The target was the antirestriction protein KlcA from Xenorhabdus, possibly a single domain of it: MLSGIEPITKKEIRYDRMLAFLPRHFGHYFMNAETYLYNWMDRYAEDYNGDSYSYYELSNQSILICPDSGYSLWSENGSSFKDLSPEQVGITATLFLLNHFIFKTYEQEPKMSEQFSQKYEGLMDYGAGLGQEIWTPIRALID

The starting design was a 76-residue minibinder: QLSSFEKDYMKFVKYMMDYDFSVNDEEYLKLIQKFIKDHPKSKHVKSFLRKMIKILKKNGTNEELIKELEKLLEKN

The site on KlcA combined a helical, largely nonpolar patch (M18, L19, A20, P23, F30 and M31) with polar neighbors, including E34, T35 and Y38. Beside it lay Y15, the N49–S52 loop, the Y53–Y55 strand and D68. The binder met this surface mainly through helices 1 and 3.

Outcomes and structures alike came from prediction, not from measurement. Each step made one or more replacements in the reference, the best binder so far, and was compared with it.

## Step 1: L2Y, M16V, S47N

With L2Y, M16V and S47N, the binder became more likely to bind, by the model. Loop residue L2 had packed on target H28, which Y2 only grazed. In helix 1, M16 had rested on target A20, whereas V16 brushed L19. In helix 3, N47 kept contact with target Y38 but lacked the hydrogen bonds from S47 to E34 and Y38.

Elsewhere, binder V13 and M52 reached target L19, and binder K54 gained a salt bridge to D68, while packing on target P23 thinned. The gains may have outweighed the losses, though no replacement could be credited separately. All three entered the reference.

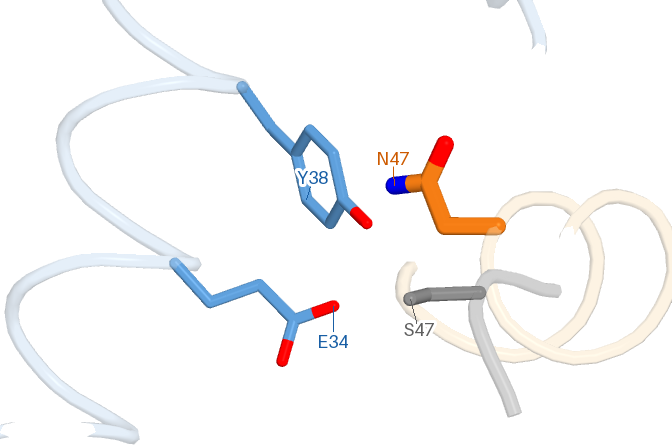
S47N beside target E34 and Y38, with the old side chain gray, the new one orange and target residues blue. The close-ups each come from a single predicted structure, whose polar contacts are dashed; the text counts only contacts that most of the models share.

## Step 2: E6D

E6D made binding far less likely, by the model. In helix 1, E6 had packed on target M31; with D6, no reliable pose emerged. Aspartate keeps the charge but is one methylene shorter and less suited to helices, so reach or helix stability may have suffered.

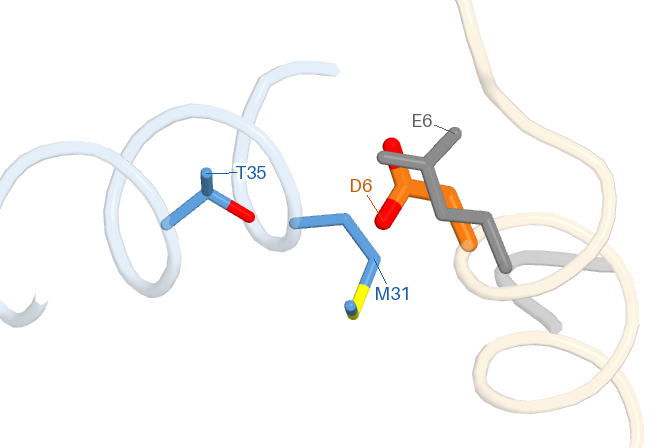
E6D beside target M31 and T35.

## Step 3: Y28L, K51V

The model rated a binder carrying Y28L and K51V much less likely to bind, and could not place it confidently. Y28, in helix 2, had held no steady contact. K51, in helix 3, had packed on target L19 and paired with E34. Short, uncharged valine cannot form that salt bridge, making K51V the likelier cause.

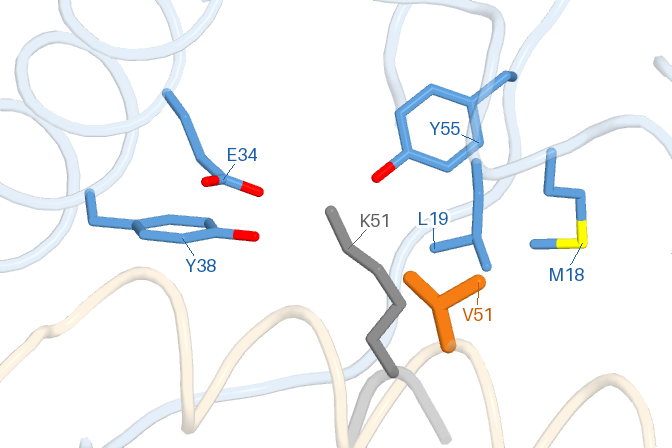
K51V with target M18, L19, E34, Y38 and Y55.

## Step 4: R50E

After R50E, the modelled likelihood of binding fell sharply. R50, in helix 3, had lain against target G50 and D51, and the variant had no dependable pose. A negative charge beside that aspartate was plausibly repelled.

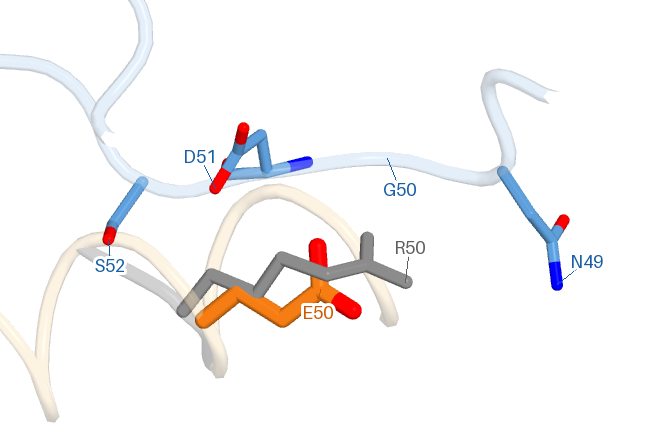
R50E, laid onto the earlier pose, near target N49, G50, D51 and S52.

## Step 5: Y9H, V16T, K54L

Y9H, V16T and K54L together left the design far less likely to bind in the model, with its placement uncertain. In helix 1, Y9 had packed on target F30 and V16 had grazed L19. In helix 3, K54 had packed on target M18, S52 and Y53, hydrogen-bonded to S54 and the Y53 backbone, and paired with D68. Leucine cannot supply those polar links, although the more polar H9 and T16 may also have contributed.

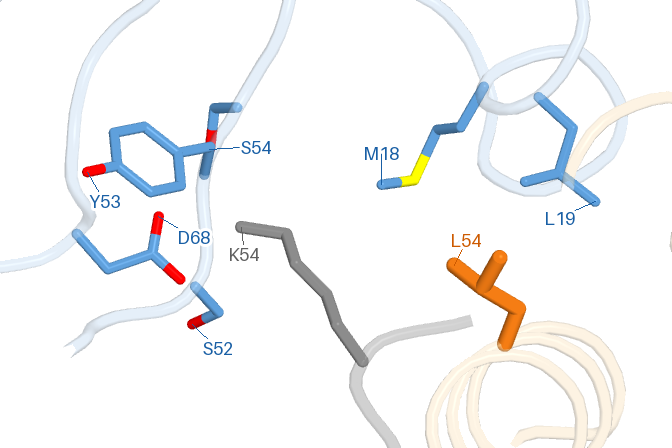
K54L, laid onto the earlier pose, with target M18, L19, S52, Y53, S54 and D68.

## Step 6: E6Y, F12Y

The helix 1 pair E6Y and F12Y was less likely to bind, by the model. Y6 added target F30 to the existing M31 contact, and Y12 stayed on L19. Despite some gains elsewhere, binder K51 and M52 left target L19, and K54 left M18. The bulkier residues may have disturbed the seating of helix 3.

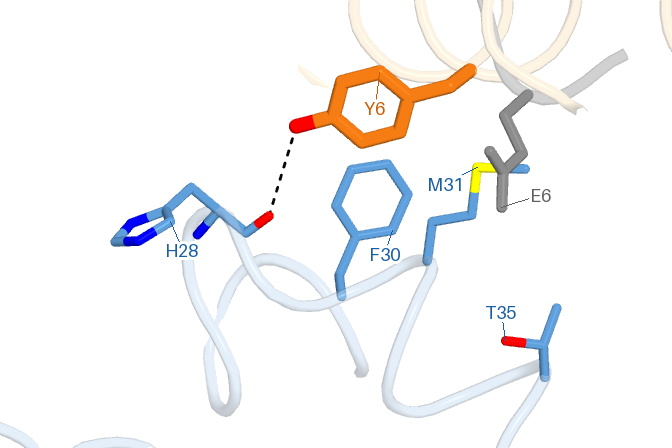
E6Y with target H28, F30, M31 and T35.

## Step 7: R50H

With R50H, the model found binding much less likely. The arginine's packing on target G50 and D51 gave way to an unresolved pose. Histidine is shorter and mostly neutral, so avoiding a negative charge was apparently not enough here.

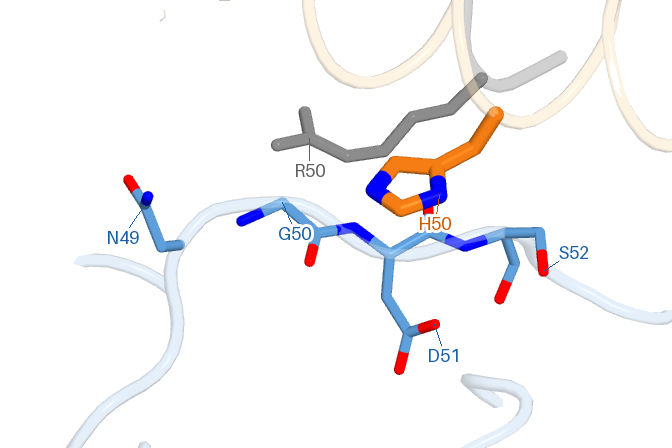
R50H near target N49, G50, D51 and S52.

## Step 8: N47H, K54R

Combining N47H and K54R in helix 3 made the design far less likely to bind, by the model. No trustworthy pose remained. N47 had packed on target Y38, and K54 had linked S54, D68 and the Y53 backbone. Arginine kept the charge, but its broad tip may have fitted that site poorly; the histidine could equally have been responsible.

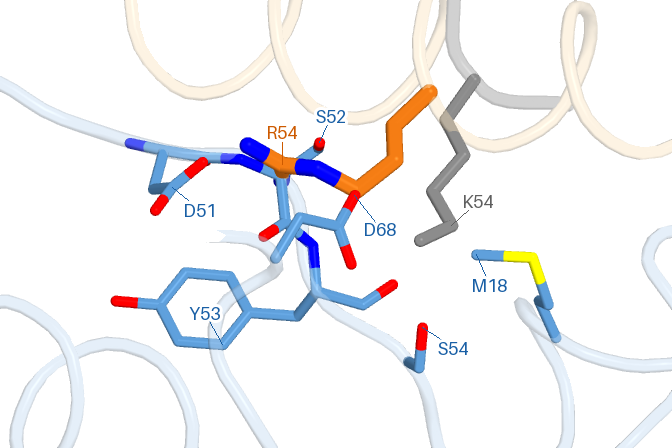
K54R, laid onto the earlier pose, with target M18, D51, S52, Y53, S54 and D68.

## Step 9: F5Y, K54Y

Binding was predicted to be much less likely with F5Y and K54Y, and the pose was again uncertain. F5, in helix 1, had packed on target M31, where an added hydroxyl offered little. Tyrosine at binder position 54 could not pair with target D68. The three K54 variants together suggested a preference for lysine, though none isolated it.

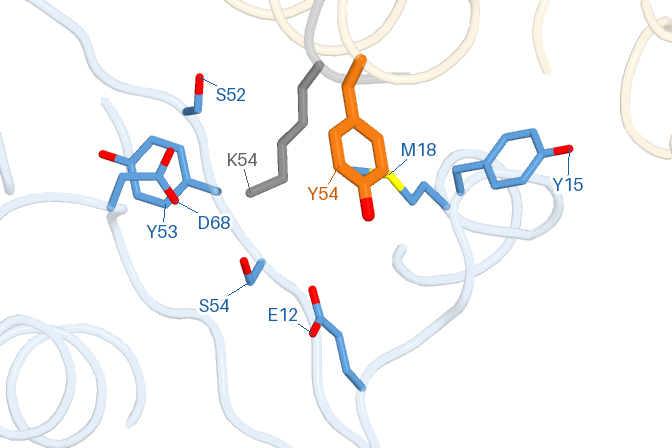
K54Y with target E12, Y15, M18, S52, Y53, S54 and D68.

## Step 10: R50K, M52V, N59A

Three helix 3 replacements, R50K, M52V and N59A, lowered the modelled likelihood of binding. K50 retained target G50 and D51, adding S52 and a hydrogen bond to the G50 backbone. The shorter V52 lost the methionine's contact with target L19. A59 still packed on target Y15 but lacked the asparagine's hydrogen bond. This step alone could not assign the cost.

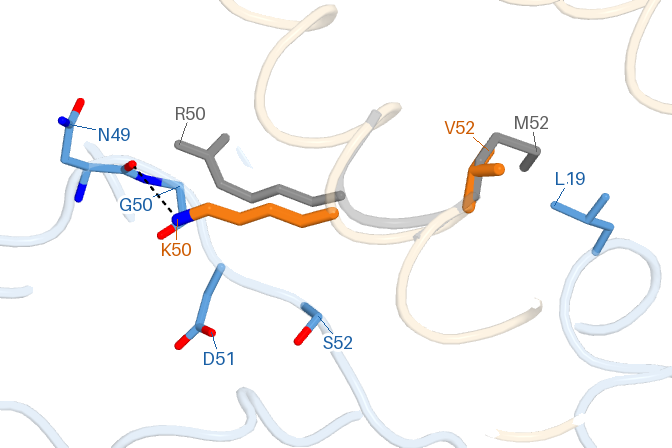
R50K and M52V with target L19, N49, G50, D51 and S52.

## Step 11: E6I, R50N

By the model, E6I with R50N was less likely to bind. I6 lost the glutamate's contact with target M31, while uncharged N50 touched D51 and S52 instead of G50 and D51. Binder V13 and M52 left target L19 as Y28 reached it. Reduced nonpolar packing or the missing positive charge could have accounted for the decline.

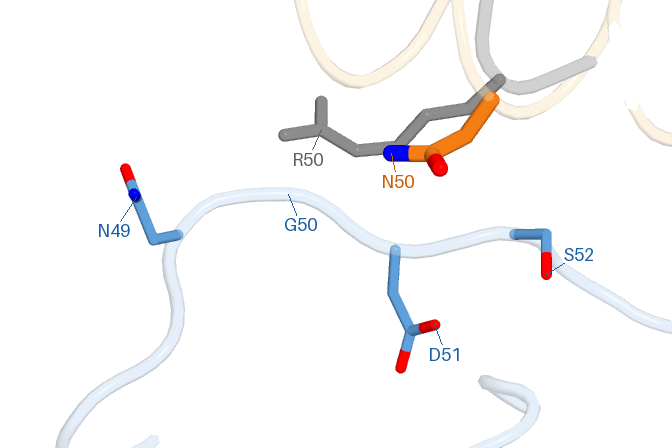
R50N near target N49, G50, D51 and S52.

## Step 12: E6W, D20Q, Y28M

A variant with E6W, D20Q and Y28M came out less likely to bind in the model. W6 kept target M31 and added E34. Binder positions 20, in a loop, and 28 made no steady contact before or after. The contacts did not explain the outcome.

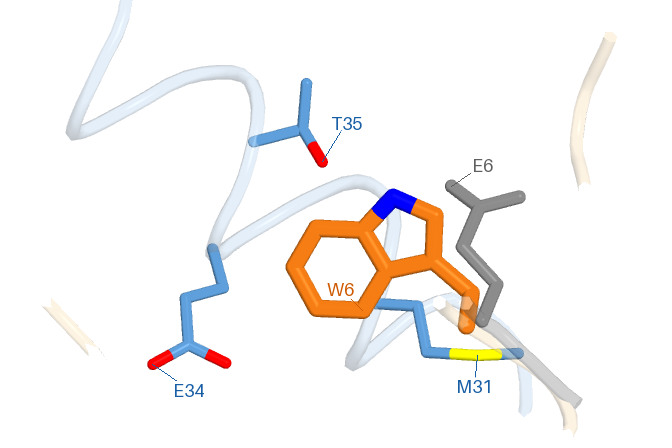
E6W with target M31, E34 and T35.

## Step 13: N59A

On its own, N59A made the design far more likely to bind, by the model, and was carried forward. A59 kept packing on target Y15 without the hydrogen bond. Binder V16 gained target D16, and M52 lost L19. These small changes hardly explained the gain; alanine may have stabilized helix 3 or sat more easily against the ring. The decline in step 10 thus appeared to stem from R50K, M52V or both.

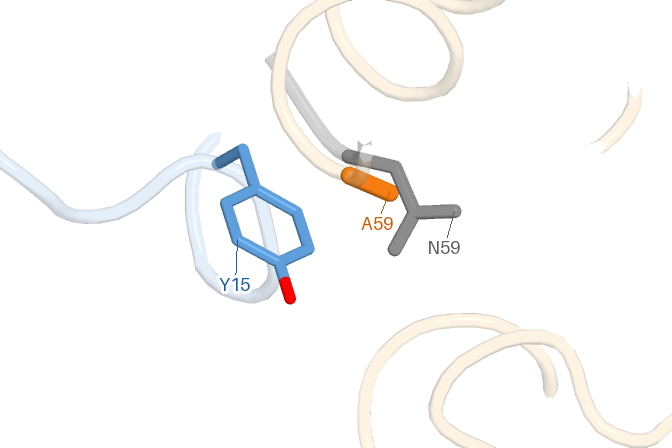
N59A beside target Y15.

## Step 14: Y2R, D20E

The loop replacements Y2R and D20E left binding far less likely in the model. Y2 had by now packed on target H28 and F30, whereas R2 held no steady contact; binder position 20 made none in either form. Despite new packing elsewhere, binder H44 lost its hydrogen bonds to target E34 and T35. Removing the aromatic ring may have loosened this end of the interface.

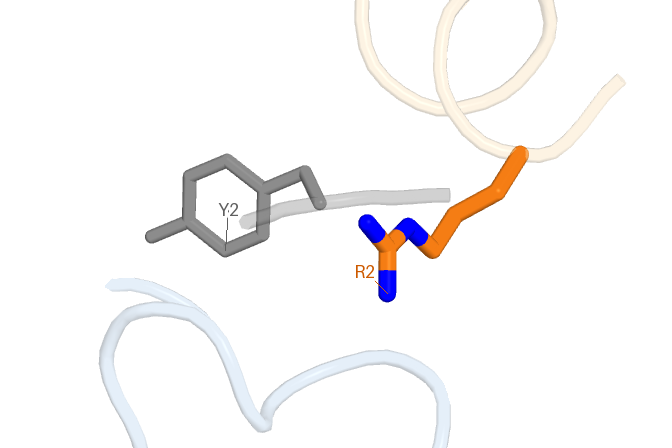
Y2R, with the old binder laid onto the new pose and no target residue near enough to draw.

## Step 15: V13M

V13M was predicted to make binding less likely. In helix 1, V13 had packed on target L19 and A20; M13 exchanged A20 for F30. Binder Y9 lost its hydrogen bond to the target L19 backbone, and M10 left P23. The longer side chain probably displaced its neighbors.

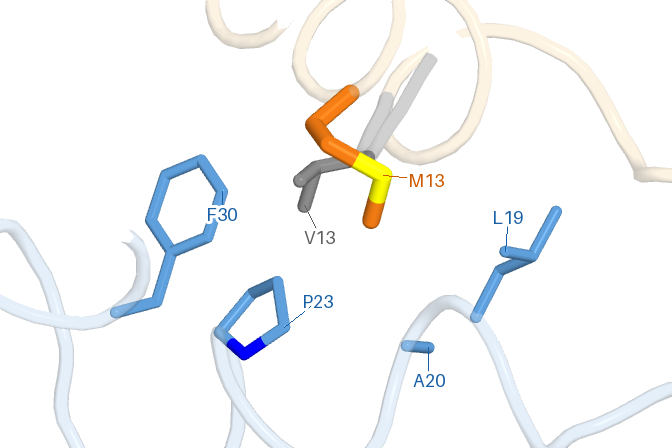
V13M, with the old binder laid onto the new pose, near target L19, A20, P23 and F30.

## Step 16: F21V, H44N

With F21V and H44N, the model judged the design more likely to bind, and both joined the reference. Loop residue F21 had packed on target Y15. H44, in helix 3, had touched target M31 and hydrogen-bonded to E34 and T35. Neither smaller residue kept a steady contact.

The pose shifted, however. Binder Y2 moved from target H28 to M31 and hydrogen-bonded to N32, and Y9 bonded to E34, while F5 left M31 and E6 left F30. Removing bulk may have allowed a better seating, though neither replacement was tested alone.

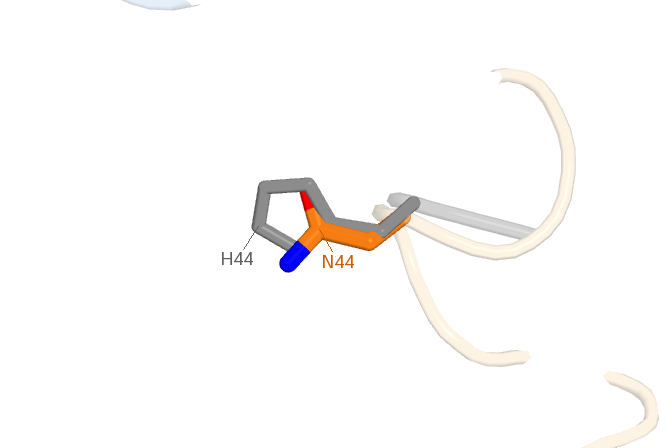
H44N, with the old binder laid onto the new pose and no target residue near enough to draw.

## Step 17: Y28I, E68M

Y28I and E68M gave a design less likely to bind, by the model. Binder Y28 now packed on target L19, a contact that I28 lost. Binder position 68, in helix 4, made no steady contact either way. The new Y2 and Y9 interactions disappeared and the older contacts returned, suggesting that Y28 helped support the shifted pose.

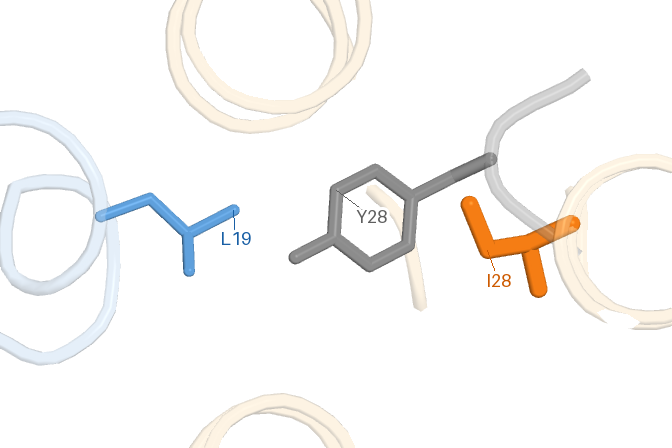
Y28I near target L19.

## Step 18: F12L, Y15V, E64K

The model put F12L, Y15V and E64K together as far less likely to bind. F12 had packed on target L19, but the smaller L12 did not. Binder positions 15 and 64 had no steady contact before or after. The hydrogen bonds from binder Y2 and Y9 were again lost. Thinner cover over target L19 was a plausible cause, as was altered packing within the binder.

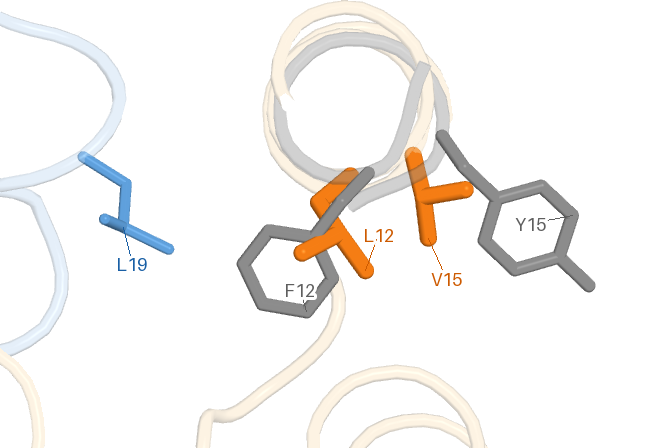
F12L and Y15V near target L19.

## Final design

The best design came from step 16 and carried L2Y, M16V, F21V, H44N, S47N and N59A. By the model, it was far more likely to bind than the start, and its interface was confidently predicted.

Final sequence: QYSSFEKDYMKFVKYVMDYDVSVNDEEYLKLIQKFIKDHPKSKNVKNFLRKMIKILKKAGTNEELIKELEKLLEKN

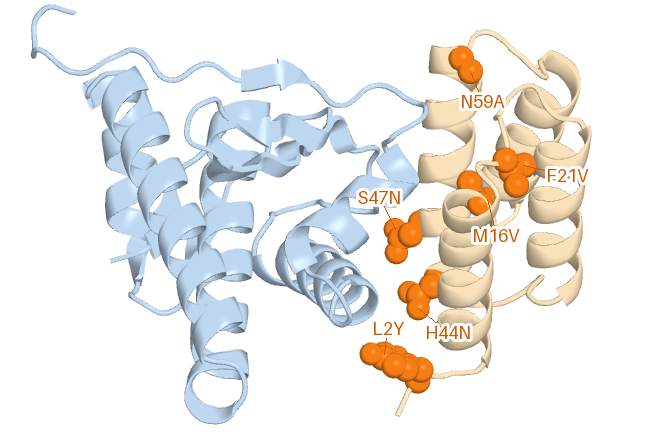
The final complex, with the target pale blue, the binder pale orange and side chains differing from the start as orange spheres.

## What the predictions favored

The predictions favored nonpolar cover for target L19, supplied by binder F12, V13, V16, Y28, M52 and I55. Binder M10 and M17 extended that packing across target F30, M31, A20 and P23. At the edge, tyrosines at binder positions 2 and 9 combined packing on target M31 with hydrogen bonds to N32 and E34.

Along helix 3, they favored long, positive side chains: R50 beside target D51, K51 paired with E34, K54 reaching D68 and the Y53–S54 strand, and K58 paired with E12. Small alanine at binder position 59, against target Y15, gave the only gain traced to one replacement. Smaller residues at binder positions 21 and 44 were favored as a pair.

The clearest replacements to avoid, each tested alone, were E6D, V13M, R50E and R50H. Variants altering binder K51 or K54, or removing the rings at 2, 12 or 28, also fared worse, though always in combination. Neither conserved charge nor added contacts ensured a better prediction; side-chain length and fit appeared to matter as well.